Mutations Tried in a Minibinder Against a TfoX C-Terminal Domain Protein

The target was a TfoX C-terminal domain-containing protein from Actinomycetota, and the sequence shown may be only one domain of it. The binder was a minibinder of 93 residues. Structures and binding effects alike were computed here, not measured, so every outcome below is an inference about binding and not an observation of it.

Target sequence: MTAPDCAFGLTKLPNIGKQTAALLEAAGIATPAELRRVGSVDAAVRMAAVRPDDPPCRSMLSGLEGAIRGVRWHVIPQHQREALWREYQLRLAAQARQAGESPG

Starting binder sequence: SGHFFRIGNVNAFLYRKKKKGYVAVFFQLPGLPSIVANSKLLKRILGKNPKKISKEFIKKVAEEVDKEVRGKEISNEEFRKIVERAFRKVLKQ

Co-folded model of the target and the binder:
Amino acid sequence: MTAPDCAFGLTKLPNIGKQTAALLEAAGIATPAELRRVGSVDAAVRMAAVRPDDPPCRSMLSGLEGAIRGVRWHVIPQHQREALWREYQLRLAAQARQAGESPG
Amino acid sequence: SGHFFRIGNVNAFLYRKKKKGYVAVFFQLPGLPSIVANSKLLKRILGKNPKKISKEFIKKVAEEVDKEVRGKEISNEEFRKIVERAFRKVLKQ
């Protein structure tokens, strides 16, 4: 499960340890460039699908955004972190409705 | 383990957790959020156990999605519908 040290620099990003890097790889995000392209909220949604029993928490989502910006997550203003969390929760709720929809 | 496919502008990714027997598939167009099809959604769409979804099946779905989206501006909702239709179409093949 652990990503190798040559996982192309994900663990070199702020806020991203080996476990988060491995989860990103499982979610189809192997490089910092891919993480920037995908964005923090979309990445978290994918990570939640890969690990439904322990989806990204608030601090992990902020950590992803910080990694994208190149800063430690607590540097991000609280209102922005709250907005990201809200967007992520809305995406999860929409996904749950989609999965519960009746065929046809 | 994961398998990546790029067909035109469509990125697709198949994740399989063999020990737990569940699967997730992601489809992405540039500029749009990913469409996520986890085991629950796949079971609803396919009407059967998604544990046996092959890489070849997902590649064919991505190819069908590419045909539907090529040359068009697509909303996220329409992209979601295209992905679902593609799954059903390939399933019938």

The site on the target was built mostly from helices, with a few loop residues at its edges. One part was small and greasy, formed by Ala26, Ala27, Ala49 and Val50. Around it lay charged residues: Glu34, Arg37, Asp42, Arg46 and Arg91. A further stretch, Gln95, Gln98 and Ala99, was polar to neutral. The starting binder covered the greasy part with aromatic residues on its strands, namely Phe13, Tyr15, Tyr22 and Phe26. Gln28 and Ser34 made hydrogen bonds beside them, and Leu41, Arg44 and Arg80 reached the far stretch from two helices. This starting design served as the first template, the design against which each new variant was compared.

The first variant carried two mutations, S34P in a loop and L41E in the first helix. Its predicted binding was greatly reduced, and the template stayed as it was. In the template, the side chain of Ser34 hydrogen-bonded to the target's Asp42 and Arg46, and its backbone bonded to Asp42 and Arg91. Leu41 rested against Gln98 and Ala99. The variant could not be placed on the target with confidence, so its own contacts are unknown. A likely reason is polarity: proline has no polar side-chain group to replace serine's, and glutamate put a charge where a greasy side chain had been. The two effects cannot be separated.

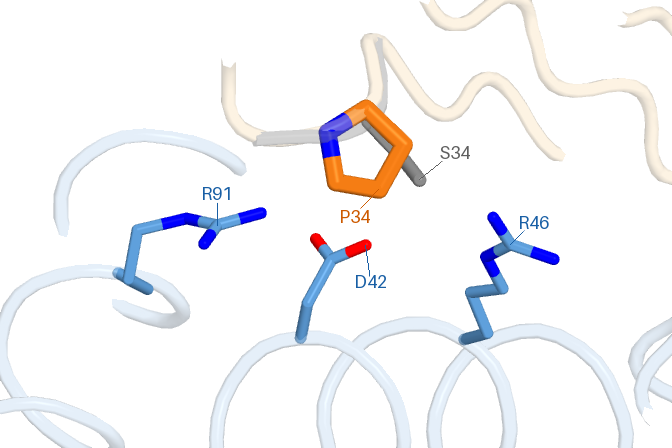
S34P in the variant laid onto the earlier design's pose, with the old side chain in gray, the new one in orange and the target's Asp42, Arg46 and Arg91 in blue. Only one of the repeated predictions is pictured each time, with dashes for its possible hydrogen bonds; the description keeps to bonds found in a majority of the models.

The next variant combined Q28M, on the third strand, with P33W, in the loop before Ser34. The predicted effect was strongly negative, and neither mutation was kept. Gln28 had hydrogen-bonded to the target's Arg46, while Pro33 had lain against Arg91. Again no trustworthy bound structure emerged. Methionine cannot hydrogen-bond as glutamine does, which may have left Arg46 without a partner. Tryptophan is also far larger than proline, but the pair was tested only together.

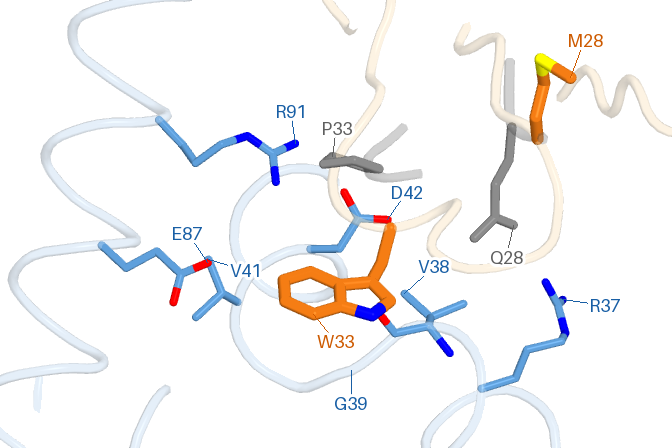
P33W and Q28M in the variant laid onto the earlier design's pose, near the target's Arg37, Asp42 and Arg91.

L41V, in the first helix, was then tried with P50V, in the second. The modelled interface improved, and both mutations were carried into the new template. Val41 kept the contacts that Leu41 had made with Gln98 and Ala99. Residue 50 touched nothing on the target before or after. Elsewhere, Val36 moved from packing against Gln95 to packing against Val45 and gained a backbone hydrogen bond to Gln95, and Asn38 came to rest on Ala49. Phe26 lost its contacts with Ala49 and Val50. The smaller valine evidently sufficed at position 41, but the gain belongs to the pair.

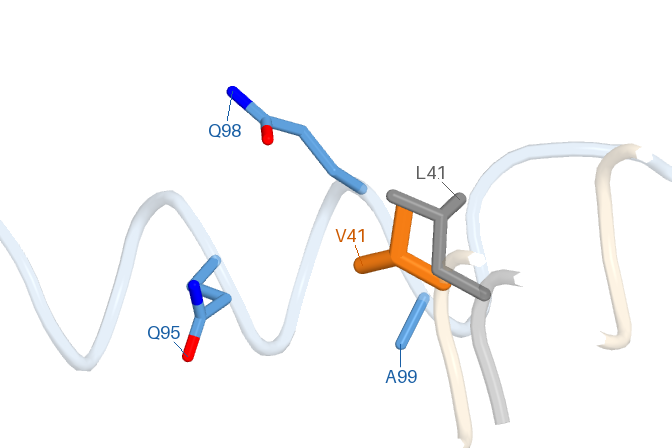
L41V beside the target's Gln95, Gln98 and Ala99.

On this new template, Y15L and F26Y changed two neighbouring strands together. Predicted binding was much reduced, and the template was retained. Tyr15 had packed against the target's Ala26 and Val50, and Phe26 against Ala27 and Arg46. With no reliable pose for the variant, the new contacts cannot be read. One mutation removed an aromatic ring and the other added a polar hydroxyl to one. Either could have disturbed the greasy contact, and the result does not say which mattered more.

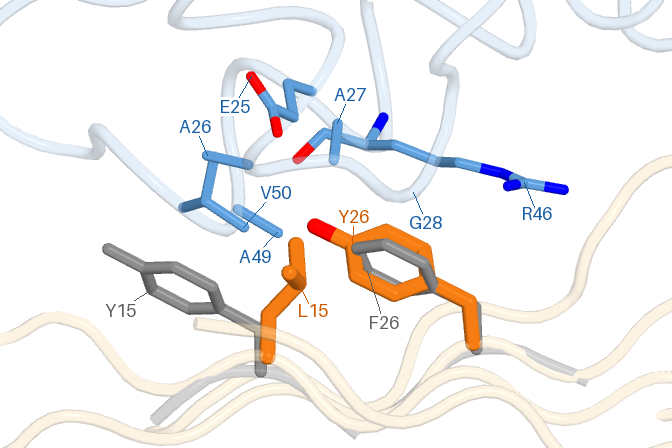
F26Y and Y15L in the variant laid onto the earlier design's pose, around the target's Ala26, Ala27, Arg46 and Val50.

A variant with P33V and N38S altered two loop positions. The modelled interface deteriorated sharply, so both mutations were dropped. In the template, Pro33 made only glancing contact with Asp42 and Arg91, whereas Asn38 packed against Ala49 and Gln95 and hydrogen-bonded to Gln95. The model gave no dependable placement for the variant. Serine is polar too, but it is shorter than asparagine, so it may have failed to reach Gln95. The part played by P33V is unresolved.

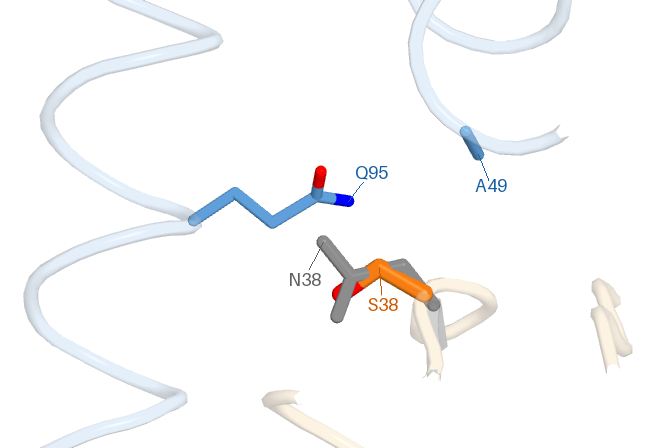
N38S in the variant laid onto the earlier design's pose, with the target's Ala49 and Gln95.

Two more greasy positions were changed by F26I, on the third strand, and V36T, on the fourth. The predicted effect was negative, and large, and the template was unchanged. Phe26 had packed against Ala27 and Arg46. Val36 had packed against Val45, with a backbone hydrogen bond to Gln95. No bound arrangement could be trusted for the variant. Isoleucine is greasy but lacks an aromatic ring, and threonine is close to valine in size but more polar. Those differences may have weakened both contacts, though the mutations were not tested apart.

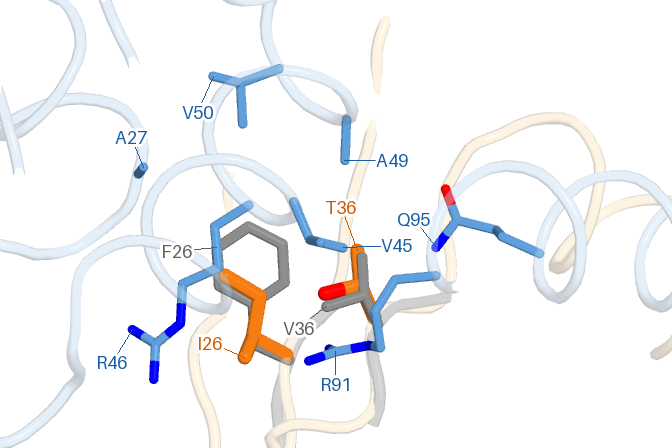
V36T and F26I in the variant laid onto the earlier design's pose, near the target's Ala27, Val45, Arg46 and Gln95.

Y22V, on the third strand, was paired with R44G, in the first helix. Predicted binding fell a long way, and neither mutation was kept. Tyr22 had packed against the target's Val50 and Pro52 and hydrogen-bonded to Asp53. Arg44 had hydrogen-bonded to the backbone of Gln98 and lain along Gln98, Ala99, Glu101 and Ser102. The variant's pose was too uncertain to interpret. Since glycine has no side chain beyond a hydrogen, it could not have replaced the arginine's contacts. Valine also gave up tyrosine's ring and hydroxyl.

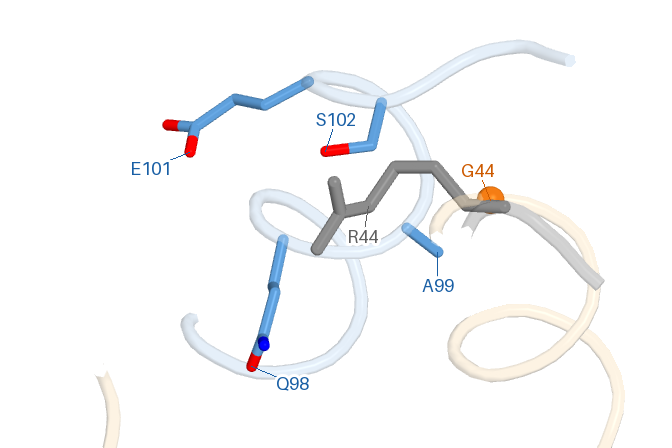
R44G near the target's Gln98, Ala99, Glu101 and Ser102.

Y22K followed as a single mutation on the same template. The predicted effect was again strongly negative, and tyrosine was retained. The contacts at stake were those just described, with Val50, Pro52 and Asp53. As the variant had no confident placement, it is not known whether lysine found a partner. Lysine is charged and has no aromatic ring, so it probably suited the greasy neighbours Val50 and Pro52 less well. Because the mutation stood alone, the loss can be assigned to it, in this template.

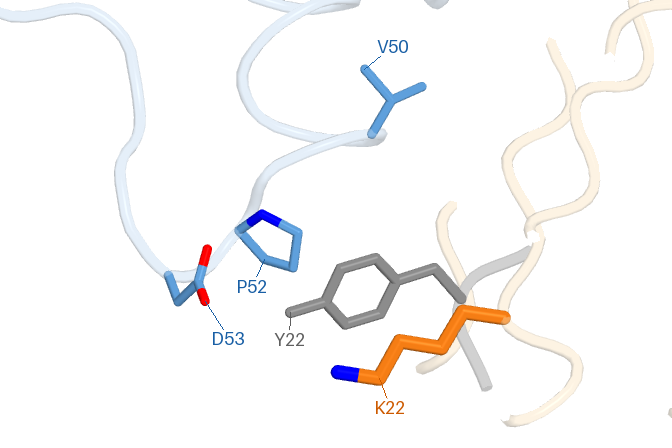
Y22K in the variant laid onto the earlier design's pose, with the target's Val50, Pro52 and Asp53.

The variant with F13N, on the second strand, and S34N, in the loop, came next. The modelled interface was much worse, and the template stood. Phe13 had covered Ala26, Ala27 and Gly28 on the target. Ser34 had kept its side-chain hydrogen bonds to Asp42 and Arg46 and its backbone bonds to Asp42 and Arg91. No pose could be relied on once both were changed. Asparagine is a polar replacement for a large greasy ring, a poor match for the alanines. At position 34 it kept polarity but added bulk, and its share of the loss is unknown.

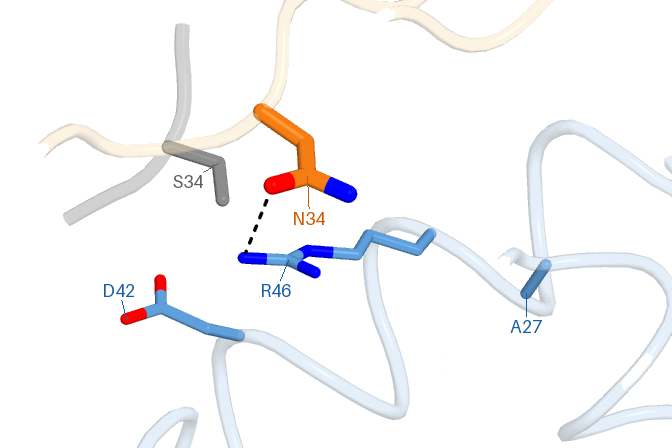
S34N near the target's Ala27, Asp42 and Arg46.

F4R placed a charged residue on the first strand. Predicted binding was improved, and Arg4 became part of the template. Phe4 had made no steady contact with the target. Arg4 formed a salt bridge with Glu34 and a hydrogen bond to the backbone of Gly28. Tyr22 shifted to pack against Ala49 and hydrogen-bond to its backbone, and Phe26 regained contact with Ala49. Asn38, however, lost its contacts with Ala49 and Gln95. The simplest reading is that arginine's positive charge suited the negative Glu34, and that this outweighed the losses. As a single mutation, F4R can take the credit.

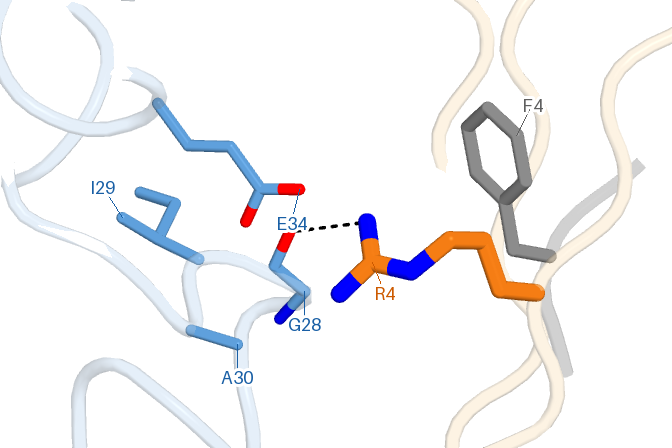
F4R beside the target's Gly28, Ile29, Ala30 and Glu34.

V50A trimmed a side chain in the binder's second helix. Predicted binding was reduced, though less drastically than in the earlier losses, and Val50 stayed. Neither valine nor alanine at this position touched the target. The visible change lay at Tyr22, which left Ala49 and hydrogen-bonded to Asp53 instead. Alanine is smaller than valine, so the mutation may have acted indirectly, through the binder's own packing. The contacts alone do not settle it.

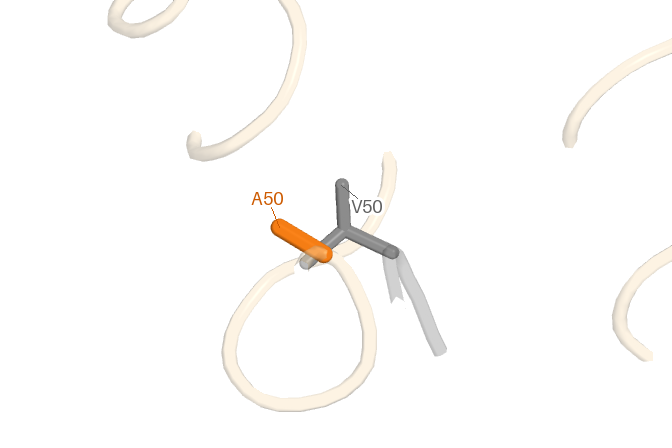
V50A in the binder, where no target residue is close enough to be drawn.

V36N, on the fourth strand, was also a single mutation. The modelled interface deteriorated severely, and valine was kept. Val36 had packed against the target's Gln95 and bonded to it through its backbone. No firm pose was found for the variant. Asparagine is polar where valine is greasy, and this probably made it a poorer fit. Here the loss can be assigned to position 36 alone.

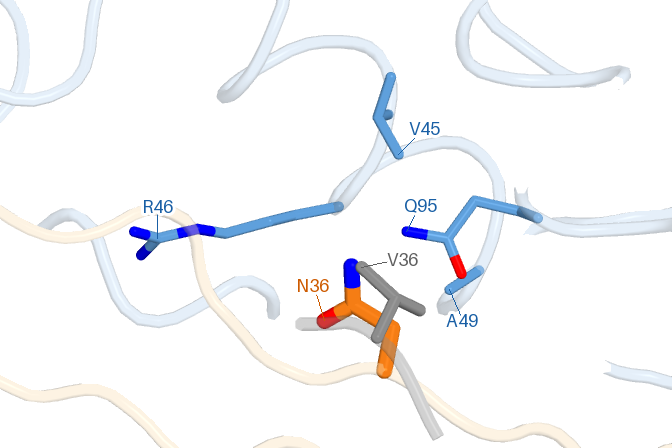
V36N near the target's Val45, Arg46, Ala49 and Gln95.

Y15L returned, this time with R80K in the fourth helix. Predicted binding was greatly reduced, and the template did not change. This variant could be placed on the target, so its contacts can be compared. Leu15 still packed against Val50 but no longer against Ala26, and Lys80 lost the contact that Arg80 had made with Gln98. Leucine has no aromatic ring and lysine is the smaller of the two basic residues, which could explain the lost contacts. Neither mutation can be blamed alone.

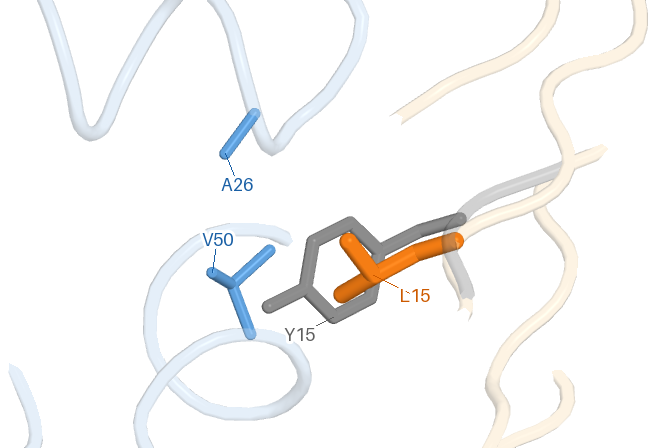
Y15L with the target's Ala26 and Val50.

R44K and R80Y then altered both helical arginines. The predicted effect was strongly negative, and both arginines were retained. Arg44 had hydrogen-bonded to the backbone of Gln98 and packed against Glu101. Lys44 instead hydrogen-bonded to the backbone of Ala99 and packed against that residue. Tyr80 kept the contact with Gln98, but Val36 lost its backbone hydrogen bond to Gln95. With so much replaced or preserved, the contacts do not fully explain so large a loss.

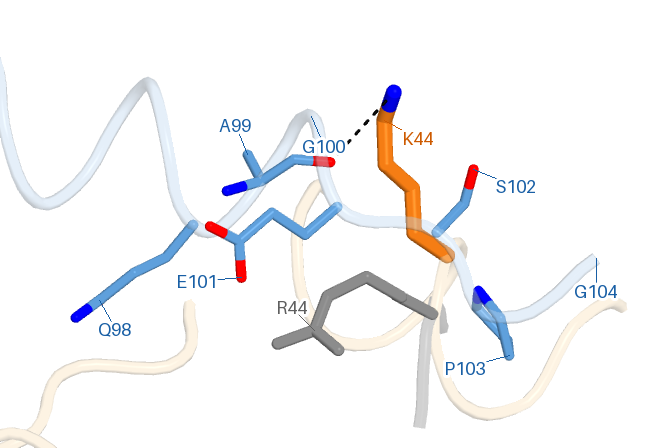
R44K near the target's Gln98, Ala99 and Glu101.

R80I was tested with R88F, both in the fourth helix. The modelled interface again became far worse, and the mutations were discarded. Ile80 lost the contact with Gln98. Arg88 had merely grazed Pro103, and Phe88 made no steady contact at all. Arg44, though unmutated, lost its hydrogen bond to the backbone of Gln98. Two charged side chains had become greasy ones, which may have suited this polar edge poorly, but the pair does not show which change was costlier.

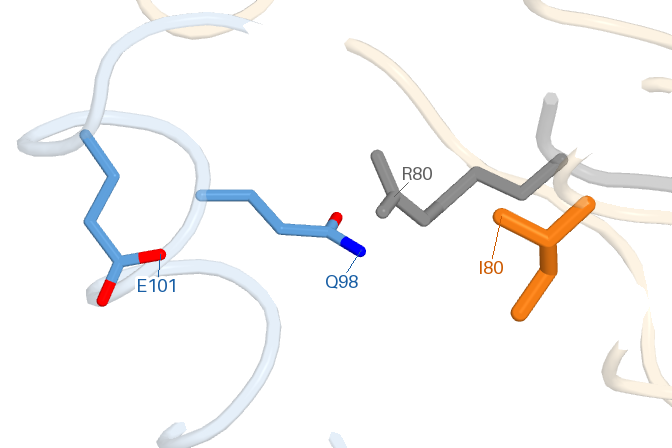
R80I near the target's Gln98 and Glu101.

E84R reversed a charge in the same helix. Predicted binding dropped heavily, and Glu84 remained. The glutamate had made no steady contact with the target, and the arginine only grazed Gln98. Val36, some distance along the chain, lost its backbone hydrogen bond to Gln95. The loss belongs to this one mutation, but the contacts do not show how it arose.

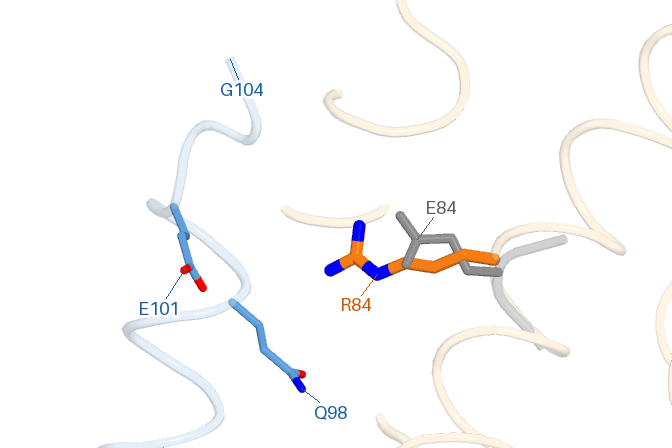
E84R near the target's Gln98, Glu101 and Gly104.

N11D, on the second strand, was combined with Y22K, now on the template that held Arg4. The modelled interface improved, and both mutations were adopted. Asn11 had made no steady contact, whereas Asp11 formed a salt bridge with the target's Arg37. Tyr22 had packed against Ala49 and bonded to its backbone, but Lys22 only brushed Pro52. Arg6 gained a salt bridge with Glu34, and Asn38 returned to Ala49. The negative charge of Asp11 opposite Arg37 is a plausible source of the gain. Y22K had fared badly alone on an earlier template, and it was not tested alone on this one, so its contribution remains uncertain.

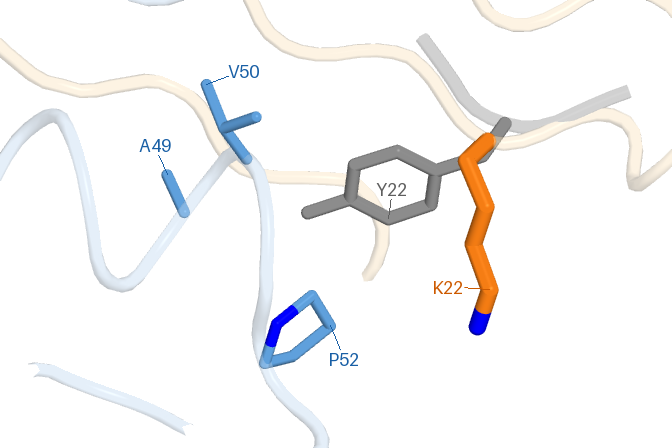
Y22K near the target's Ala49, Val50 and Pro52.

This last variant was the best design overall, with predicted binding far better than that of the starting design. It carried F4R, N11D, Y22K, L41V and P50V.

Final binder sequence: SGHRFRIGNVDAFLYRKKKKGKVAVFFQLPGLPSIVANSKVLKRILGKNVKKISKEFIKKVAEEVDKEVRGKEISNEEFRKIVERAFRKVLKQ

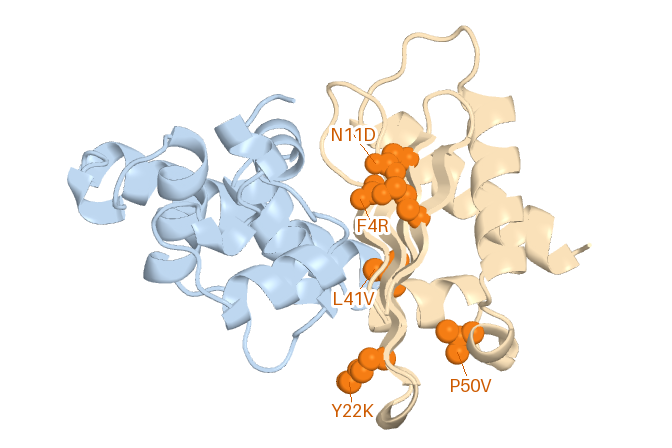
The whole final complex, with the target in pale blue, the binder in pale orange and the side chains that differ from the start as orange spheres.

Taken together, the predictions favor a binder that matches each part of this target with its own chemistry. Against the greasy surface of Ala26, Ala27, Ala49 and Val50, they favor aromatic side chains at positions 13, 15 and 26. Every replacement tried there accompanied a large predicted loss, though always alongside a second mutation. Val36 belongs with this group: asparagine alone was strongly unfavorable, and threonine fared no better in a pair.

At the charged edge, the predictions favor opposite charges. Arg4 faced Glu34 and brought a gain by itself, and Arg6 joined it in the final design. Asp11 faced Arg37, with a benefit that is likely but not isolated. One caution is that Arg4 also lay close to Arg37, a like charge, so more positive charge there could be unhelpful. Polar residues served best at positions 28, 34 and 38, where Gln28 bonded to Arg37 and Arg46 in the final design, Ser34 bonded to Asp42, Arg46 and Arg91, and Asn38 packed against Ala49 and Gln95. Polarity alone may not suffice, since serine at 38 and asparagine at 34 both appeared in variants that lost heavily.

Along Gln98 and Ala99, a small greasy residue at 41 and arginines at 44 and 80 are favored, although the substitutions at 44 and 80 were never tested singly. Position 22 depended on context, so neither tyrosine nor lysine can be recommended in general. Finally, positions without target contact still deserve care: V50A and E84R each lowered predicted binding on their own. The changes to avoid are polar or charged residues against the greasy surface, loss of the polar partners beside it, and the assumption that a residue far from the target is free to change.